Shaping a nanobody against a Gemmata TIGR03067 domain protein

The binder covers a patch of strands and loops on a TIGR03067 domain-containing protein from Gemmata, where aspartates, basic residues and hydrophobic side chains lie close together. All structures and binding outcomes here are computational estimates, and none has been measured.

The target sequence is MRIPLLTVLTTIALVLAPARGADETTEKELKRFQGEWKVVELTKDGETRKRDKLKDQAWSFKGDKLVPLDNKDDVATIKIDPSKKPAALDIIDKSGDRVESIYKFTGDDKLTICGQTDGKRPTEFAAKKGSGAMLFVLERVKK

The starting nanobody, our first lead, is QVQLQESGGGLVQPGGSLRLSCAASGTISGSHKMGWYRQAPGKERELVASISRRGRLEYAESVEGRFTISRDNVKNTLYLQMNSLKPEDTAMYYCRDSFDFSWGQGTQVTVSS

In silico complex, binder last:
């Protein structure tokens, strides 16, 4: 009467096996985020501010943490899903509030992030007038 | 265009009150995490109060019970009501939008002993 237990274990293992590749892909993608990134453009409400207006804005990614270097109190946890199109990035602050975002890399040294606070993930990399979206362009700080 | 502009600072006696305002221009969702920070001469900038996207409040221990953060989503304005002011509250006060990582230019609060 113990044969059903082995069947249950086999079924659980089969359900879990397909997810292993996604975990490796996610871990590899997280490595691409690591390090310091300067914010070179911010588009909000259809208007773009460039680096000379953003000189103090830089982000550090350490593991699954995003640390704004101008204010460490704003540390957040990131969660990514590179299998989505566009690739998904959730930014979760210390109070548990989530900003559902999208991201893309252009080579190894340019990162584009678009998010909005109204609870819906953007479907395009744009921050049109009235949309409530923020579009960040970041460049890696080389050391 | 979307900028944070603080006002309402000034000189006040110990035990007095001030209300700081932070006006946001342009289109800003009232669901941004917002906060007030302060910096005294020779000190690092520190959190005073914040309001999360969902309305949860946080206060520095040194101001809890004396200060109240609030926001008006119709006016796109963040407030800090400051009561029972002490000389140690003397600082430049800054508004912060934690979604776009922007700072206002600051408003000076001076509590003379």
């Amino acid at each position: 009467m113990r044969i059903p237990l082995l069947t249950v274990l086999t079924t659980i293992a089969l359900v879990l096996a397909p997810a292993r590749g996604a975990d490796e892909t996610t871990e590899k993608e997280l490595k691409r985020f690591q390090g310091e990134w300067k914010v070179v453009e911010l588009t909000k409400d259809g208007e773009t501010r460039k680096r000379d207006k953003l000189k103090d804005q830089a982000w550090s990614f350490k593991g699954d943490k995003l640390v704004p270097l101008d204010n460490k109190d704003d540390v957040a946890t990131i969660k990514i899903d590179p299998s989505k199109k566009p690739a998904a990035l959730d930014i979760i602050d210390k109070s548990g509030d989530r900003v559902e975002s999208i991201y893309k890399f252009t080579g190894d040294d340019k990162l584009t992030i678009c998010g909005q606070t109204d609870g819906k993930r953007p479907t395009e990399f744009a921050a049109k007038k009235g949309s409530g979206a923020m579009l960040f362009v970041l460049e890696r700080v080389k050391k | 265009q979307v900028q944070l502009q603080e006002s309402g600072g000034g000189l006040v006696q110990p035990g007095g009150s001030l209300r700081l305002s932070c006006a946001a221009s342009g289109t800003i969702s009232g669901s941004h995490k917002m906060g007030w920070y302060r910096q005294a001469p020779g000190k690092e900038r520190e959190l005073v109060a914040s309001i999360s996207r969902r309305g949860r409040l946080e206060y520095a221990e040194s101001v809890e019970g004396r200060f109240t953060i609030s926001r008006d989503n119709v006016k796109n304005t963040l407030y800090l009501q400051m009561n029972s002011l002490k000389p140690e509250d003397t600082a430049m006060y800054y508004c912060r939008d934690s979604f776009d990582f922007s700072w206002g230019q600051g408003t000076q609060v001076t509590v003379s002993s």

Numbering runs sequentially along each chain and follows no antibody scheme. Substitutions are always in the binder.

Would the binder bind better or worse after Arg53 to Gln and Phe99 to Glu? Far worse, the prediction says. In CDR2, Arg53 lies against target Asp97 and Thr117, while Phe99 in CDR3 rests on target Val99, Gln116, Thr117 and Met134. The variant finds no reliable placement. Putting a charge on that largely nonpolar patch is a plausible cause, though Gln53 may contribute.

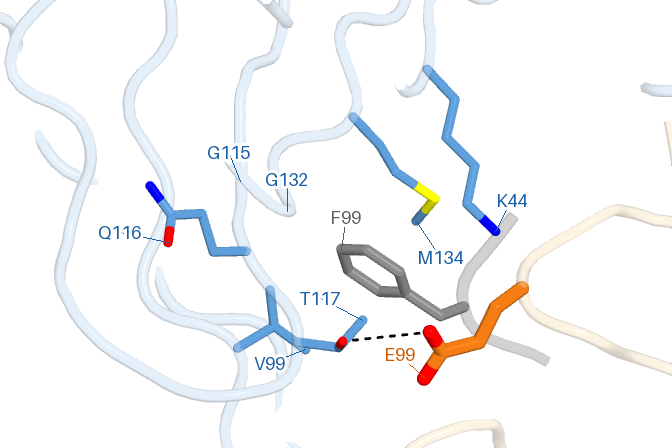
Phe99 to Glu near target Val99, Thr117 and Met134, with the old side chain gray, the new one orange and target residues blue. The close-ups each come from a single predicted structure, whose polar contacts are dashed; the text goes by what most predictions agree on, which may be fewer bonds.

Does Arg96 to Lys enhance binding? No, predicted binding falls sharply. This CDR3 arginine forms salt bridges with target Asp70 and Asp74, and lysine keeps only Asp70, although binder Lys33 picks up Asp74. Arginine's broad guanidinium group seems better suited to spanning the carboxylates.

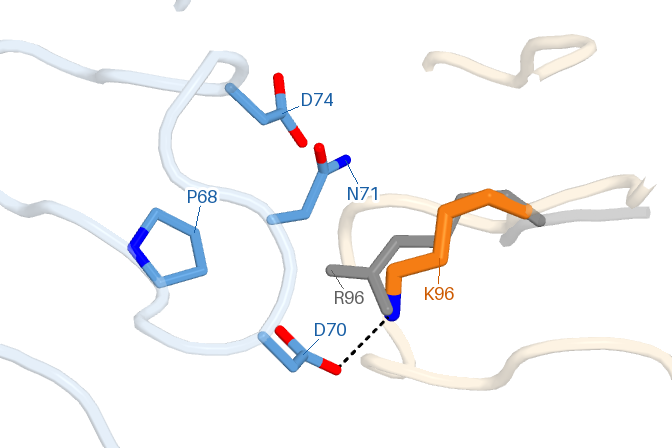
Arg96 to Lys beside target Asp70 and Asp74.

Does Lys33 to Arg give the target a stronger partner? Yes, a stronger one in the model. Lys33 in CDR1 only grazes target Asp74 and Asp93. Arginine forms salt bridges with target Asp73 and Asp74 and lies against target Lys94, and the new pairing apparently outweighs that nearby positive charge. This design becomes the current lead.

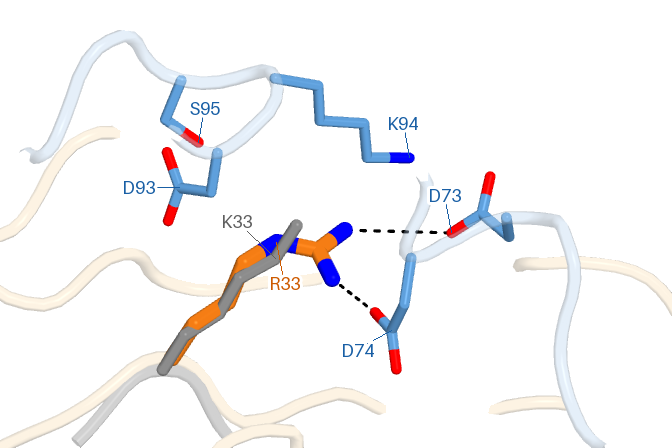
Lys33 to Arg among target Asp73, Asp74 and Lys94.

Is Ser98 to Tyr worth ordering over the current lead? No, expected binding drops steeply. The small CDR3 serine hydrogen bonds to target Asp74, whereas the tyrosine variant has no dependable binding geometry. An aromatic ring may be too large here.

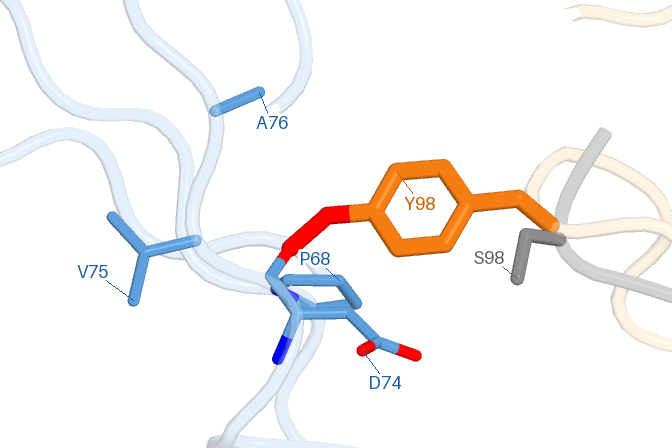
Ser98 to Tyr near target Pro68 and Asp74.

Would binding be better or worse after Arg53 to Lys alone? Neither, it is predicted to be similar. Lysine keeps the backbone hydrogen bond to target Asp97 and trades a bond to the backbone of target Arg98 for one to that of Asp118. Either long, basic side chain seems to serve, and the lead keeps arginine.

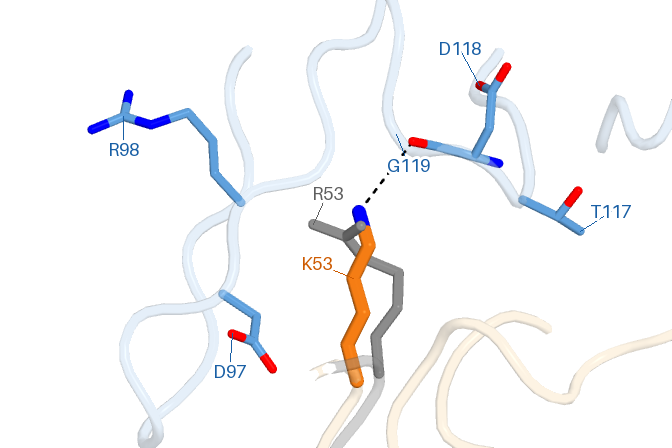
Arg53 to Lys near target Asp97, Arg98 and Asp118.

Does combining Ser29 to Lys with Ser52 to Gln enhance binding? No, it reduces predicted binding. In CDR1, the backbone hydrogen bond from position 29 to target Thr117 disappears, and lysine finds no lasting partner. In CDR2, glutamine gives up serine's hydrogen bond to target Asp97 and merely brushes the surface. Either loss could be responsible.

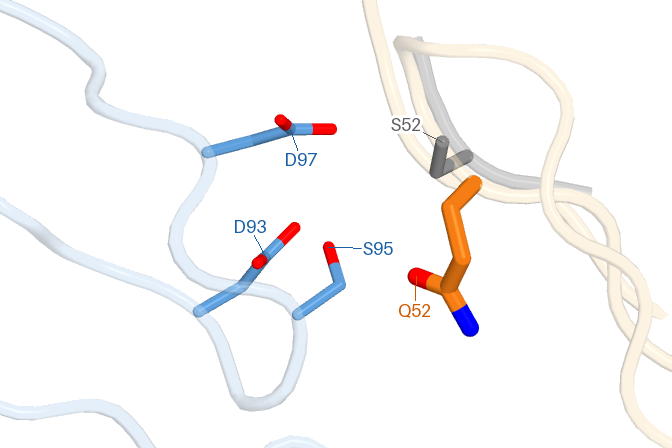
Ser52 to Gln near target Asp93, Ser95 and Asp97.

Does Ser98 to Phe make a stronger partner than the current lead? No, a much weaker one by prediction. The ring presses against target Asp74 but cannot replace serine's hydrogen bond, and binder Tyr37 loses its hold on target Asp73. New salt bridges elsewhere do not compensate. As with tyrosine, bulk appears unwelcome.

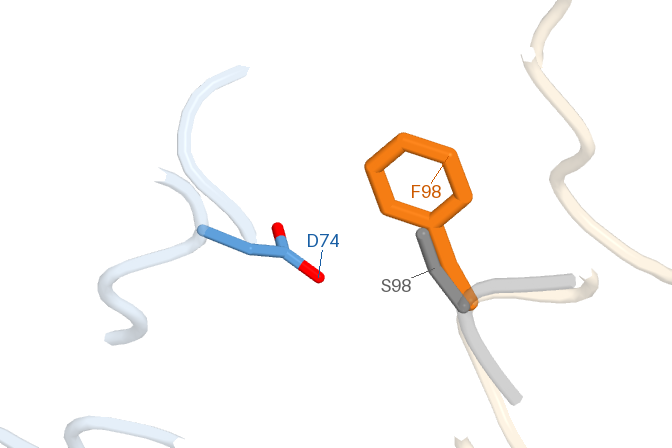
Ser98 to Phe beside target Asp74.

Should we order a design with Ser29 to Met and Ser98 to Asp? No, modelled binding is far worse. Methionine loses the backbone bond to target Thr117 and makes no stable contact. Aspartate replaces the hydrogen bond to target Asp74 with a meeting of negative charges, and binder Tyr37 again loses target Asp73. Repulsion is a likely explanation, though neither substitution is tested alone.

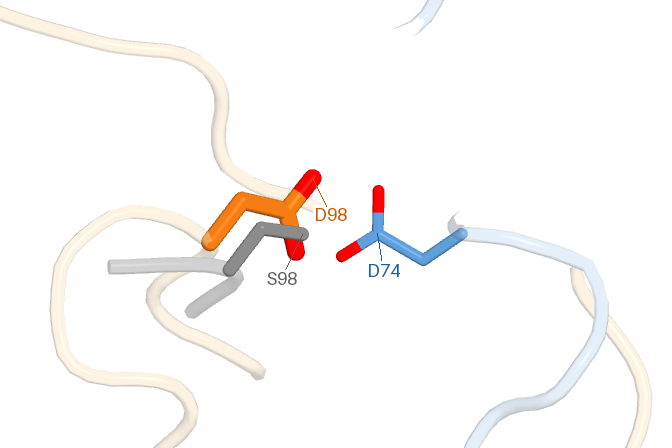
Ser98 to Asp beside target Asp74.

Would the binder fare better or worse after Arg54 to Asn and Phe99 to Arg? Much worse, according to the model, which cannot settle on a complex. Asparagine cannot reproduce the salt bridge from CDR2 Arg54 to target Asp97, and arginine brings charge to the patch around target Val99 and Met134. Both charged replacements for Phe99 accompany large losses, suggesting a need for hydrophobicity, but each comes with another substitution.

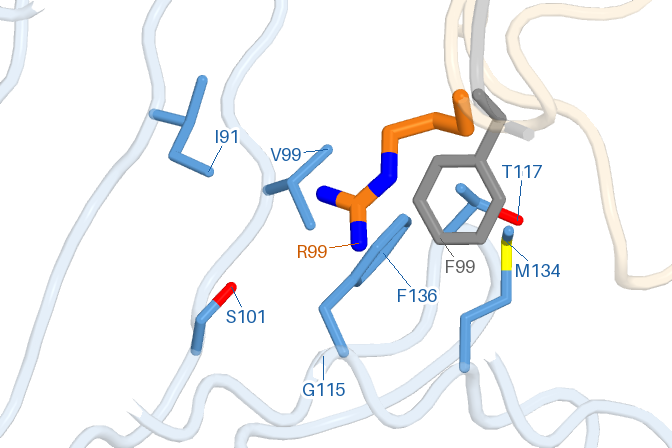
Phe99 to Arg near target Val99, Met134 and Phe136.

Does pairing Ile28 to Val with Phe101 to Gly enhance binding? Yes, predicted binding improves. Ile28 in CDR1 has no persistent contact in the current lead, while valine rests on target Gly132. In CDR3, glycine gives up the ring's packing on target Trp59, Pro68 and Phe136, but the backbones of Gly101 and binder Asp100 hydrogen bond to target Gln57. A more flexible loop may settle better, although the credit cannot be divided. Both substitutions enter the current lead.

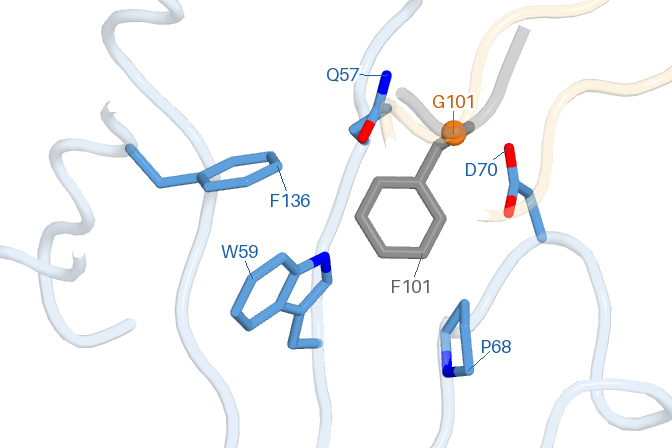
Phe101 to Gly near target Gln57, Trp59, Pro68 and Phe136.

Do Arg33 to Asp and Gly101 to Ile give the target a stronger partner? No, a far weaker one is predicted, with no trustworthy placement. Aspartate puts negative charge where arginine pairs with target Asp74 and hydrogen bonds to Ser95. Isoleucine may also restrict the backbone that meets target Gln57, so either change could do the damage.

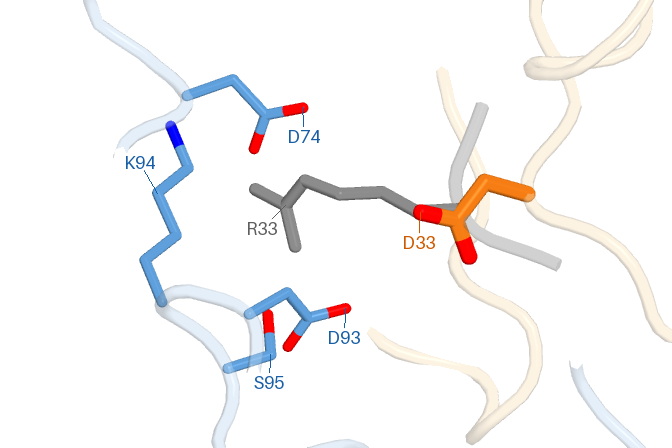
Arg33 to Asp near target Asp74, Asp93 and Lys94.

Is a design with Ser52 to Thr and Arg56 to Phe the better one to order? No, expected binding drops. Threonine, like serine in the current lead, only skims target Ser95 and Asp97. Phenylalanine, also in CDR2, sits more firmly on target Ser95 than arginine does, yet binder Arg53 and Arg54 lose their backbone hydrogen bonds to target Asp97. The added packing may come at the cost of shifting the loop.

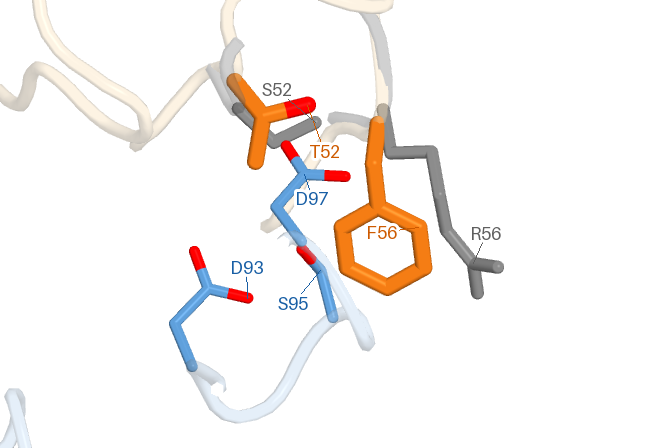
Ser52 to Thr and Arg56 to Phe near target Ser95 and Asp97.

Would binding be better or worse after Ser52 to Asn and Arg53 to His? Worse, the model suggests. Asparagine turns a glancing contact with target Ser95 into packing, and histidine lies against target Asp97. However, positions 53 and 54 again lose their backbone bonds to that aspartate. Every larger residue tried at 52 accompanies a decline, though never as a lone substitution.

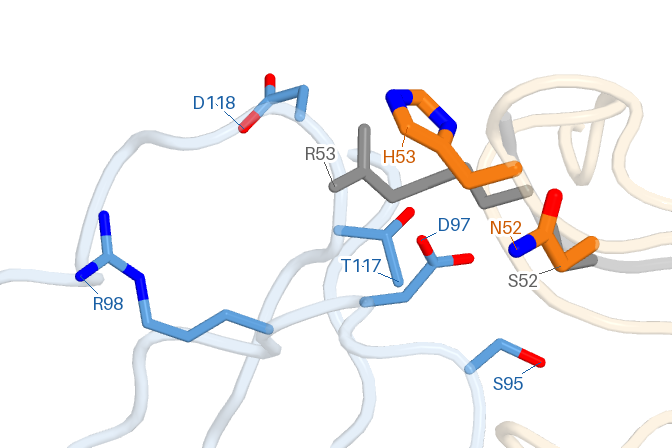
Ser52 to Asn and Arg53 to His near target Ser95, Asp97 and Thr117.

Does Ser29 to Asn together with Ser31 to Arg enhance binding? Yes, in the prediction it does. In CDR1, the previously unengaged position 29 now hydrogen bonds to target Lys44, and Arg31 lies against target Thr117, which serine hardly reaches. Framework Gln3 gains hydrogen bonds to target Lys44 and Arg49. These additions seem to outweigh the lost salt bridge between binder Arg54 and target Asp97, and this design becomes the current lead.

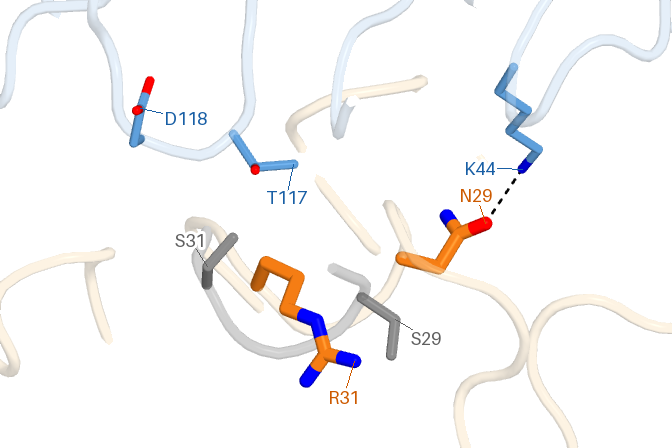
Ser29 to Asn and Ser31 to Arg near target Lys44, Thr117 and Asp118.

Does Arg31 to Leu make a stronger partner? No, a weaker one in the model. Leucine scarcely reaches target Thr117, and binder Gln3 loses its bonds to target Lys44 and Arg49, although binder Arg54 regains its salt bridge. Arginine's length or charge probably helps position this edge of the interface, so it stays.

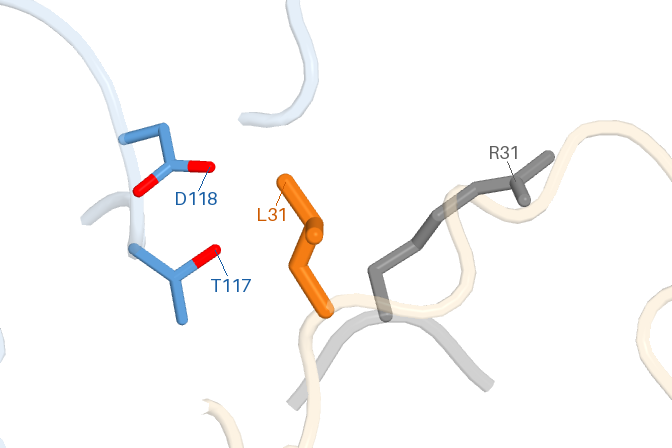
Arg31 to Leu near target Thr117 and Asp118.

The best design overall carries Ile28 to Val, Ser29 to Asn, Ser31 to Arg, Lys33 to Arg and Phe101 to Gly, and is predicted to bind far better than the starting nanobody.

Its sequence is QVQLQESGGGLVQPGGSLRLSCAASGTVNGRHRMGWYRQAPGKERELVASISRRGRLEYAESVEGRFTISRDNVKNTLYLQMNSLKPEDTAMYYCRDSFDGSWGQGTQVTVSS

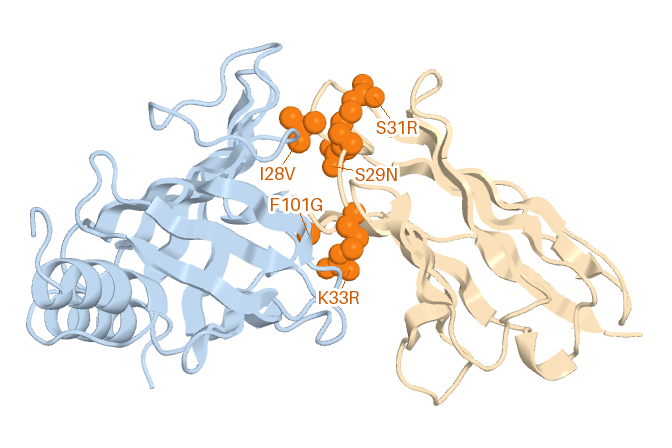
The final complex, with the target pale blue, the binder pale orange and the side chains that differ from the start as orange spheres.

The predictions favor arginine at binder positions 33 and 96, facing the acidic stretch from target Asp70 to Asp74, with a small hydrogen-bonding serine at 98. They support keeping hydrophobic Phe99 against target Val99 and Met134, and a CDR2 whose backbone meets target Asp97, with serine at 52 and arginine or lysine at 53. Long, basic Arg31 suits target Thr117, while Asn29 near target Lys44, and Val28 with Gly101, are favored within the pairs tested. They argue against aromatic bulk at 98 and lysine at 96 and, less certainly because other substitutions came along, against acidic residues at 33 or 98, charge at 99 and larger side chains at 52.